Engineer: This site on a bacterial Sel1 repeat family protein mixes arginines, histidines and amides with aromatic rings. An antibody has to cover their greasy parts while leaving their polar groups a partner or access to water.

The target sequence is: MPHGISCALTGLWHDANGDWNTAHRVIQAGNSEEDAWVHAYLHRKEGDIDNAHYWYRRCNRQPAIESLENEWTTIAIALLEKDTDARST

The starting antibody Fv is: VH: EVQLVQSGAEVKKPGESLKISCKGSGYTFTSYWLGWVRQMPGKGLEWMGDIHPETSFVYYSEKFKVQVTISADKSISTAYLQWSSLKASDTAMYYCARPGNPLIPARAYWGQGTLVTVSS VL: DIVMTQTPLSLSVTPGQPASISCRSSQSLEQKDAPTQLHWYLQKPGQSPQLLIYEVSNRFEGVPDRFSGSGSGTDFTLKISRVEAEDVGVYYCMQTYGDRSTFGQGTKVEIK

A model of the two together, with the target as the first chain:
Amino acid sequence: MPHGISCALTGLWHDANGDWNTAHRVIQAGNSEEDAWVHAYLHRKEGDIDNAHYWYRRCNRQPAIESLENEWTTIAIALLEKDTDARST
Amino acid sequence: EVQLVQSGAEVKKPGESLKISCKGSGYTFTSYWLGWVRQMPGKGLEWMGDIHPETSFVYYSEKFKVQVTISADKSISTAYLQWSSLKASDTAMYYCARPGNPLIPARAYWGQGTLVTVSS
Amino acid sequence: DIVMTQTPLSLSVTPGQPASISCRSSQSLEQKDAPTQLHWYLQKPGQSPQLLIYEVSNRFEGVPDRFSGSGSGTDFTLKISRVEAEDVGVYYCMQTYGDRSTFGQGTKVEIK
Repeated sequence: MPHGISCALTGLWHDANGDWNTAHRVIQAGNSEEDAWVHAYLHRKEGDIDNAHYWYRRCNRQPAIESLENEWTTIAIALLEKDTDARST
Repeated sequence: EVQLVQSGAEVKKPGESLKISCKGSGYTFTSYWLGWVRQMPGKGLEWMGDIHPETSFVYYSEKFKVQVTISADKSISTAYLQWSSLKASDTAMYYCARPGNPLIPARAYWGQGTLVTVSS
Repeated sequence: DIVMTQTPLSLSVTPGQPASISCRSSQSLEQKDAPTQLHWYLQKPGQSPQLLIYEVSNRFEGVPDRFSGSGSGTDFTLKISRVEAEDVGVYYCMQTYGDRSTFGQGTKVEIK
């Protein structure tokens, strides 16, 4: 596992293990665009669409229309690419 | 410094088309939603819609979604508001606005306004 | 859409006296884990609107501390502790809950 895993990645990991509440609690500790993106996804997953759309705006994204599974994967790939770029500098 | 510079005042007749612009500078244009607000003479502010400049996705106010088109050209950092057929009731001041930053989602930067006058 | 109702619509204030403007929403603006999206603007004569207060109670940078915001649920208040000549204009509340935004009708503040 990469050292210094972000709140965003940690949240996605808990969600993948079926622990939405822990995922949500972890993501609330952060204030990055990435944290807001995972936050939006979690609220979309639970069906709180207005709250999800607030967080999509907060991370400068239109609301996702792809499946929840596909969005999860998209976020995870983006976060892993960003972590790799940060370490290479 | 962040600036939103709008196109100049317009005098038009009913039935004519119009496209007005809002050019953003001093920031990464695609990093912020950009909104349009109408103010009819002597009246209050009305939100018309917001555009996501990277994708051109638009949230429209119910009132305005069939009356105007909101668009953007990210290659020149410019958003547009356009009518295919103007009416006298479109006479108003039109503002563009964007949020302060990710932590200040309220609209903090405003253009100078574009006065559109539609009369026969 | 959420209707925002301001009272009063017009206010005449003696310089140095307080002013209070009410904004009421047609439904609760409370969000489970997001800040309440209620904002206040001032439009001075002949100018574009300017942000005063965001998310109920946060003063935007450069806004004097005589401006304060409060409220929750459906009821919100903007207070000016001592009105000055430069505070003349029209004050608007605005909600940005969910996908669509709405403004209140505006409150014109004048000095008498």

Analyst: Whatever we say about structures and binding is calculated, with no measurement behind it. Numbering is sequential along each chain. Binder residues carry VH or VL, and all others belong to the target. Each round modifies the running best and is compared with it.

Engineer: We begin with VH Pro105 to Leu, in CDR-H3. The proline has no steady contact with the target. What happens?

Analyst: Predicted affinity increases, and this becomes the running best. The leucine lies against Tyr54, Arg57 and Arg58. Its longer, branched side chain probably suits the tyrosine ring and the hydrocarbon stems of the arginines.

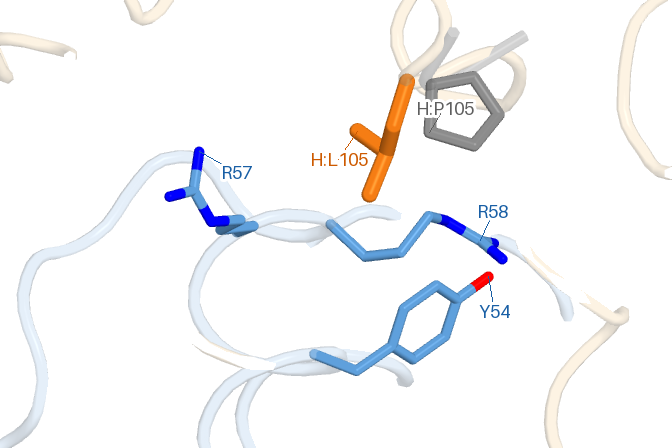
VH Pro105 to Leu, with the old side chain gray, the new one orange, and target Tyr54, Arg57 and Arg58 blue. These views use one predicted model apiece and draw its polar contacts as dashes; the text goes by what most predictions agree on, which may be fewer bonds.

Engineer: What about VH Phe57 to Gln with VL Gln31 to Trp? The CDR-H2 phenylalanine rests on Gln62 and Pro63, while the CDR-L1 glutamine grazes Tyr54.

Analyst: The pair underperforms badly in silico and is dropped. The complex cannot be placed reliably, so the new contacts are unknown. Losing the ring over Pro63 could be responsible, as could the added bulk in CDR-L1.

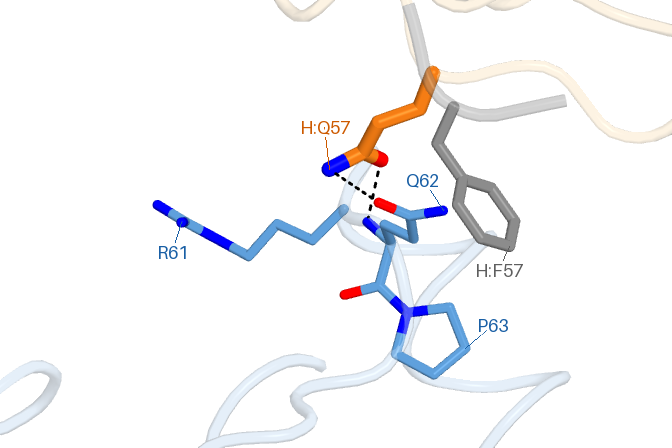
VH Phe57 to Gln, with target Arg61, Gln62 and Pro63.

Engineer: Next come VH Trp33 to Glu and VL Asp99 to Asn. The CDR-H1 tryptophan leans on Gln62. The CDR-L3 aspartate touches and hydrogen-bonds to His53, and has a backbone hydrogen bond with Arg57.

Analyst: That variant is less likely to bind, by the model, and is set aside. The glutamate meets Arg57 in a salt bridge, while the asparagine stays against His53 without either hydrogen bond. The new charge pair apparently cannot repay the combined loss of the ring and those bonds.

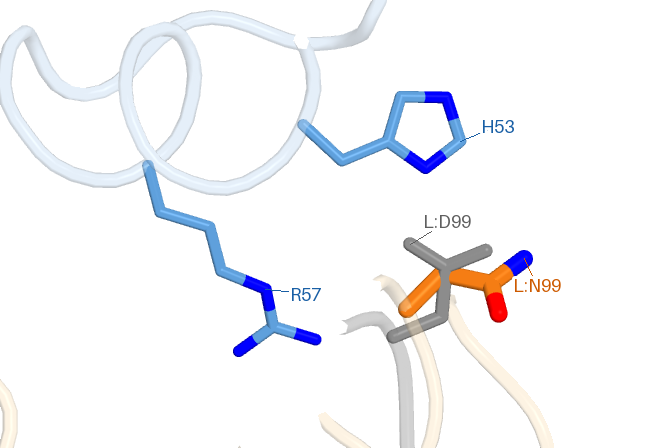
VL Asp99 to Asn, beside target His53 and Arg57.

Engineer: How do VH Tyr32 to Val and VH Leu103 to Ile fare? The CDR-H1 tyrosine only brushes Asn60, and the CDR-H3 leucine skims Asn31 and Arg58.

Analyst: They outperform the running best in silico, and both carry forward. The valine remains marginal at Asn60, but the isoleucine settles against Arg58. Branching nearer the backbone may fit that arginine better, though either change could supply the gain.

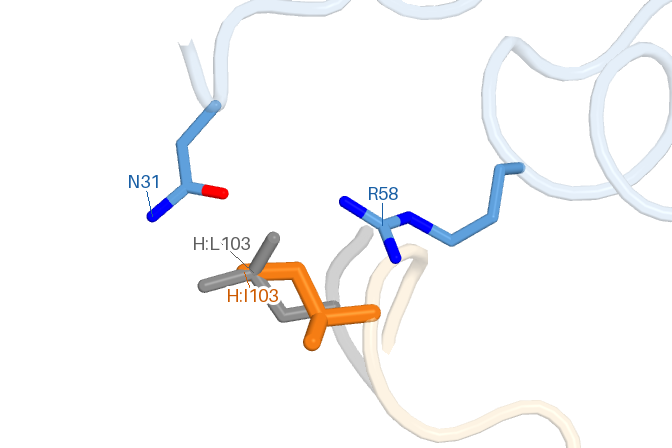
VH Leu103 to Ile, with target Asn31 and Arg58.

Engineer: Now take VH Pro102 to Lys with VL Gln37 to Tyr. The CDR-H3 proline just reaches Arg58, and the CDR-L1 glutamine sits against Tyr54.

Analyst: Predicted affinity decreases sharply, so neither stays. The lysine forms a salt bridge with target Glu33, and the tyrosine contacts and hydrogen-bonds to Tyr54. However, VH Trp33 leaves Gln62 and VL Pro35 leaves Tyr54. The larger side chains may make their contacts by displacing their neighbours.

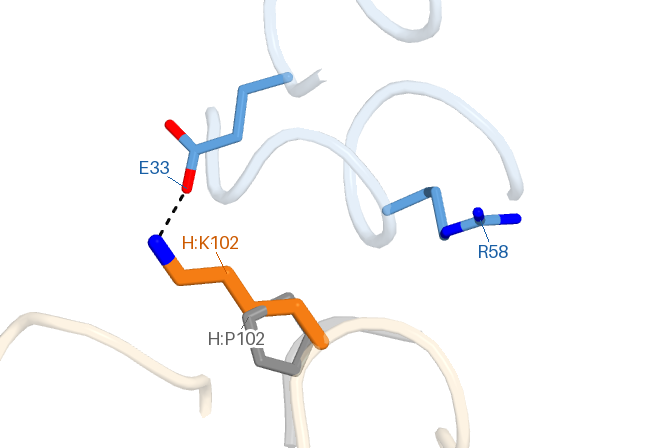
VH Pro102 to Lys, with target Glu33 and Arg58.

Engineer: And VH Trp33 to Asn with VL Gln37 to Leu? Here the tryptophan covers Arg57 and Gln62, and the glutamine meets Tyr54.

Analyst: This underperforms in silico and is discarded. The leucine still meets Tyr54, but the asparagine hardly reaches Arg57 and Asn60. Salt bridges from VH Asp50 to Arg57 and VL Lys32 to Glu46 disappear. These losses seem to outweigh Arg57 gaining a backbone hydrogen bond with VL Gly98 and escaping the like charge of VH Arg107.

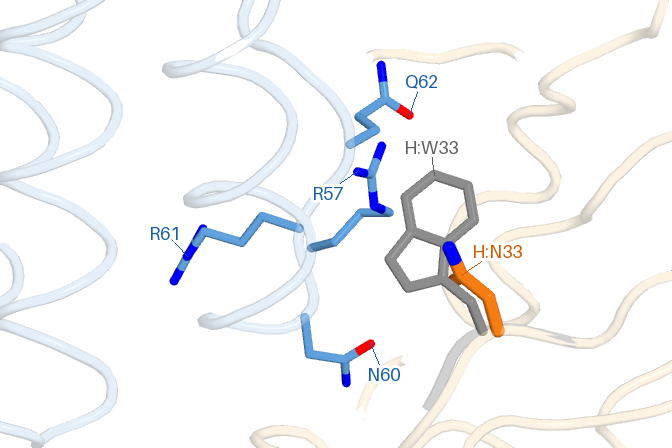
VH Trp33 to Asn, with target Arg57, Asn60, Arg61 and Gln62.

Engineer: Within CDR-H3, what of VH Leu105 to Trp and VH Arg107 to Trp? The leucine lies on Tyr54 and Arg57, and the arginine puts positive charge near Arg57.

Analyst: Binding is less likely, by the model, and the running best stands. VH Trp107 removes the repulsion but finds no lasting contact, and VH Trp105 holds only Arg57. Despite gains elsewhere, VH Ile103 loses Arg58 and VL Asp99 loses its hydrogen bond to His53. Two indoles may be too bulky for this loop.

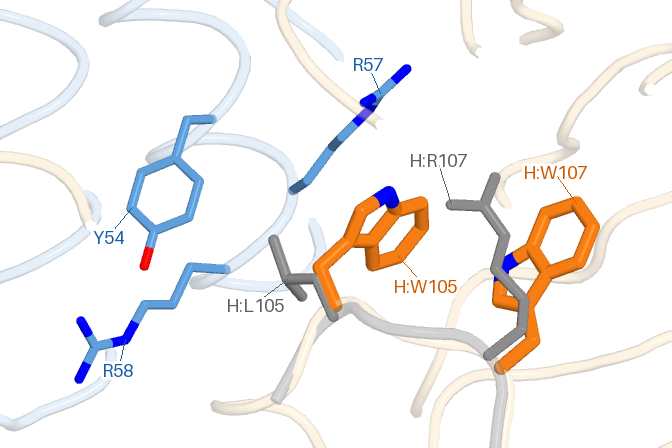
VH Leu105 to Trp and VH Arg107 to Trp, with target Tyr54, Arg57 and Arg58.

Engineer: Consider VH His52 to Asn with VL Lys32 to Ser. The CDR-H2 histidine hydrogen-bonds to the backbone and side chain of Asn60, and rests against it and Arg61. The CDR-L1 lysine pairs with Glu46.

Analyst: Predicted affinity is about level, so neither is adopted. The asparagine keeps the bond to the Asn60 backbone, and the serine bonds to Asn51. New hydrogen bonds from VL Asp33 to Trp55 and VL Tyr97 to target Asp50 may help offset the lost packing and salt bridge.

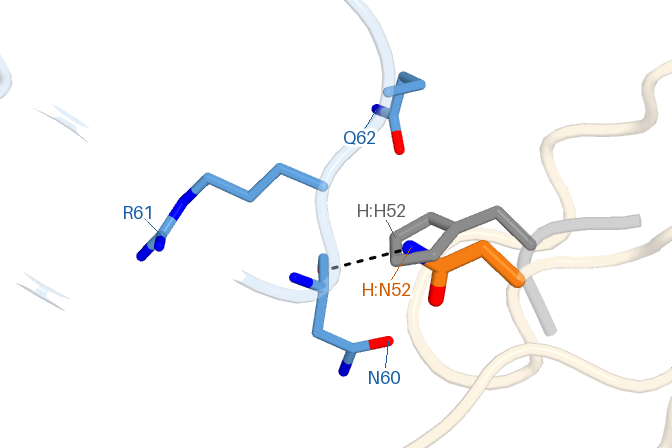
VH His52 to Asn, beside target Asn60, Arg61 and Gln62.

Engineer: What follows from VH Phe57 to Tyr with VL Tyr97 to Phe? The phenylalanine covers Gln62 and Pro63, and the CDR-L3 tyrosine touches target Asp50.

Analyst: They roughly match the running best in silico, without replacing it. Both rings keep their partners, suggesting that the hydroxyls matter little. VH Tyr59 gains contact with His53, while VL Asp99 loses its bond there and VL Lys32 its salt bridge.

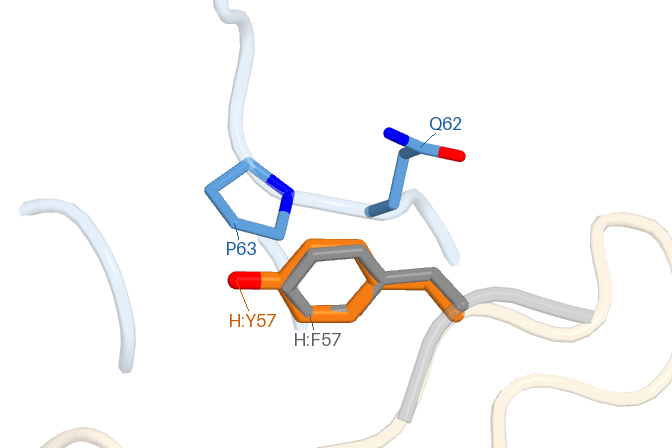
VH Phe57 to Tyr, with target Gln62 and Pro63.

Engineer: And VH Phe57 to Tyr alone, starting from the same seat on Gln62 and Pro63?

Analyst: It is about as likely to bind, by the model, and phenylalanine stays. Tyrosine covers the same residues, so the shared ring probably does the work.

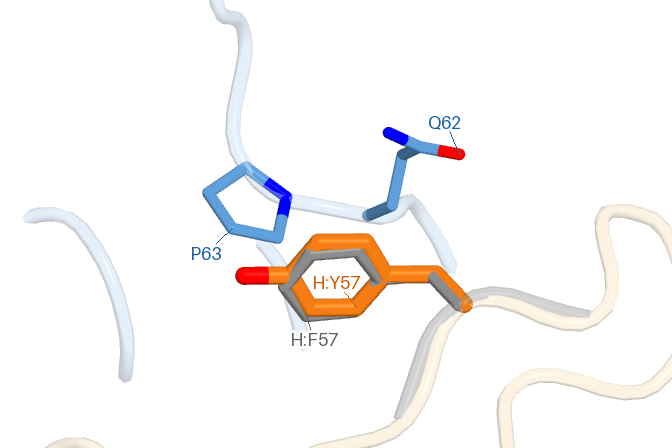
VH Phe57 to Tyr, beside target Gln62 and Pro63.

Engineer: This round pairs VH Pro102 to Ser with VL Thr96 to Leu. The proline grazes Arg58, and the CDR-L3 threonine has no stable target contact.

Analyst: Predicted affinity increases, giving a new running best. The serine only skims Arg57 and Arg58, whereas the leucine presses against Arg57. VH Tyr59 picks up His53, although VL Asp99 gives up its hydrogen bonds to His53 and Arg57. Extra nonpolar cover on Arg57 is a plausible cause, but the two changes are not separated.

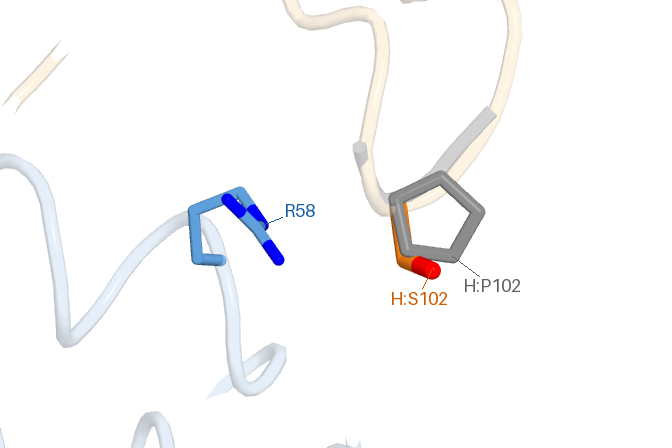
VH Pro102 to Ser, with target Arg58.

Engineer: Nearby are VL Tyr97 to Phe and VL Gly98 to Tyr. The existing tyrosine lies against target Asp50, and the glycine lightly touches that residue, His53 and Arg57.

Analyst: The result is far less likely to bind, by the model, and is rejected. VL Tyr98 contacts target Asp50 and His53, hydrogen-bonds to the former and makes a backbone bond with Arg57. Meanwhile VL Phe97 nearly loses target Asp50, and VL Asp99 leaves His53. The contacts do not explain so large a drop; perhaps the loop needs glycine's flexibility.

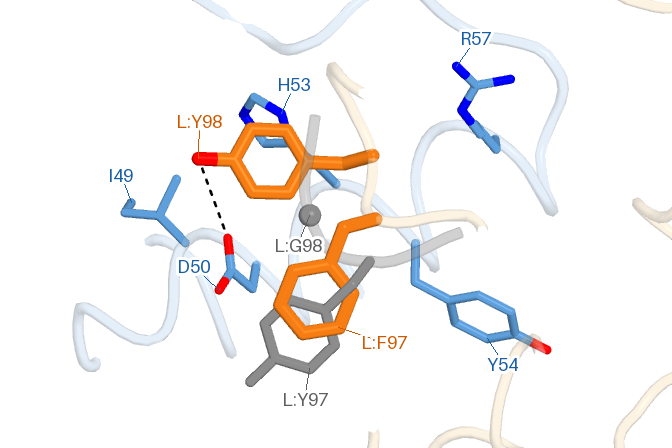
VL Gly98 to Tyr and VL Tyr97 to Phe, with target Ile49, Asp50, His53, Tyr54 and Arg57.

Engineer: How about VH Phe57 to Tyr with VL Lys32 to Gln? The ring sits on Gln62 and Pro63, and the lysine now only brushes Trp20, His43, Glu46 and Asn51.

Analyst: The pair about ties in silico and is not kept. The tyrosine preserves the ring's contacts. The glutamine meets His24 and His43 and makes a backbone hydrogen bond with Asn51, possibly just repaying the cost of taking polar groups out of water.

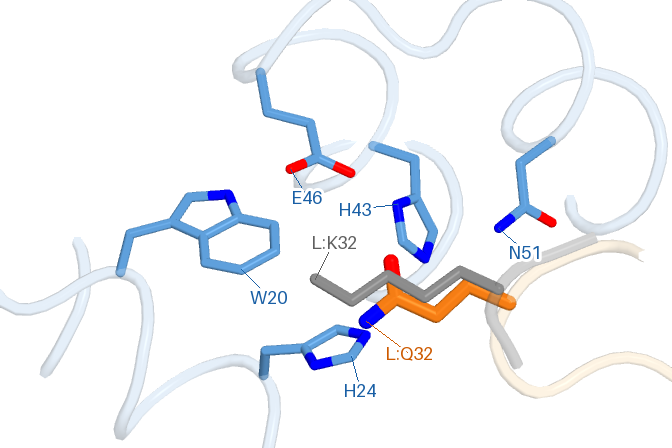
VL Lys32 to Gln, with target Trp20, His24, His43, Glu46 and Asn51.

Engineer: What does VH Phe57 to Tyr do alone in this running best, where the ring still covers Gln62 and Pro63?

Analyst: Predicted affinity hardly moves, so phenylalanine remains. Both contacts persist, and the hydroxyl again appears to add nothing.

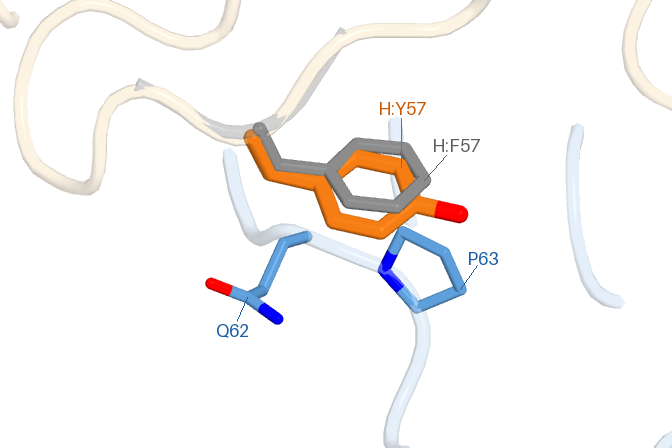
VH Phe57 to Tyr, near target Gln62 and Pro63.

Engineer: Take VH His52 to Asn with VL Gln31 to Tyr. The histidine bonds to Asn60 and lies against it and Arg61, while the glutamine now rests on Asn51.

Analyst: Binding is about equally likely, by the model, and the running best is unchanged. The asparagine retains the Asn60 hydrogen bonds, and the tyrosine spreads over target Asp50, Asn51 and Tyr54. That gain may be cancelled by reduced CDR-H2 packing and a lost bond from VL Asp33 to Gln28.

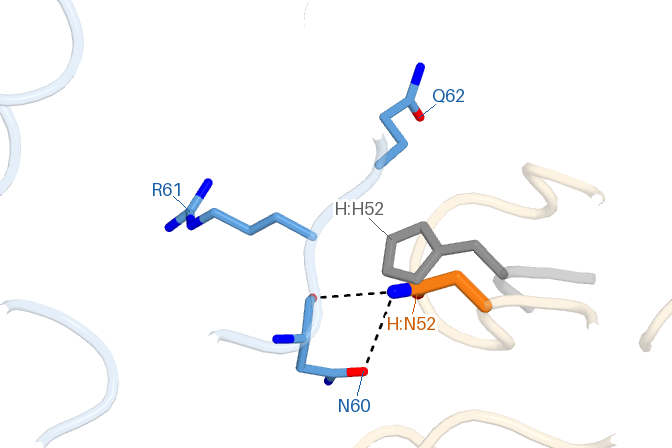
VH His52 to Asn, with target Asn60, Arg61 and Gln62.

Engineer: Which design ranks highest overall?

Analyst: The one combining VH Tyr32 to Val, VH Pro102 to Ser, VH Leu103 to Ile, VH Pro105 to Leu and VL Thr96 to Leu. It outperforms the start in silico by a wide margin.

Its sequence is: VH: EVQLVQSGAEVKKPGESLKISCKGSGYTFTSVWLGWVRQMPGKGLEWMGDIHPETSFVYYSEKFKVQVTISADKSISTAYLQWSSLKASDTAMYYCARPGNSIILARAYWGQGTLVTVSS VL: DIVMTQTPLSLSVTPGQPASISCRSSQSLEQKDAPTQLHWYLQKPGQSPQLLIYEVSNRFEGVPDRFSGSGSGTDFTLKISRVEAEDVGVYYCMQLYGDRSTFGQGTKVEIK

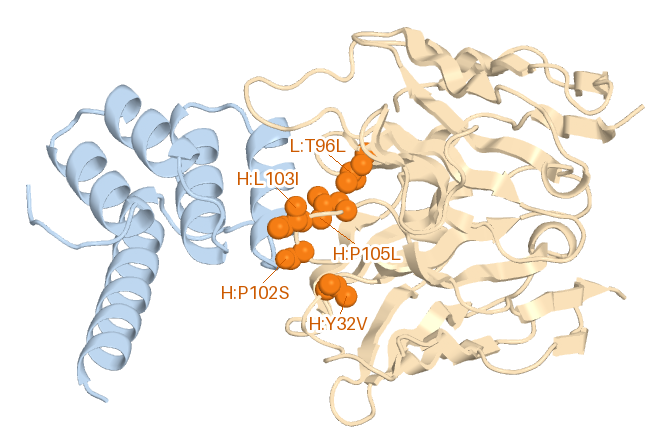
The whole final complex, with the target pale blue, the binder pale orange and side chains that differ from the start as orange spheres.

Engineer: So what does this target want from a binder?

Analyst: The predictions favor medium-sized aliphatic side chains against the helical patch of Tyr54, Arg57 and Arg58. VH Leu105 is the clearest case, while VH Ile103 and VL Leu96 have support only in paired changes. They also favor rings along the adjoining loop: VH Trp33 spanning Arg57 and Gln62, and either Phe or Tyr at VH position 57 over Pro63.

Polar partners complete the modelled interface. VH Asp50 pairs with Arg57, His or Asn at VH position 52 bonds to Asn60, and VL Asp33 bonds to His24, Gln28, His39, His43 and Asn51, although neither aspartate is varied here.

The paired changes argue against trading those rings for polar side chains, or adding bulk in CDR-H3 and at VL Gly98. A new salt bridge or hydrogen bond is no assurance of higher predicted affinity when existing packing is lost.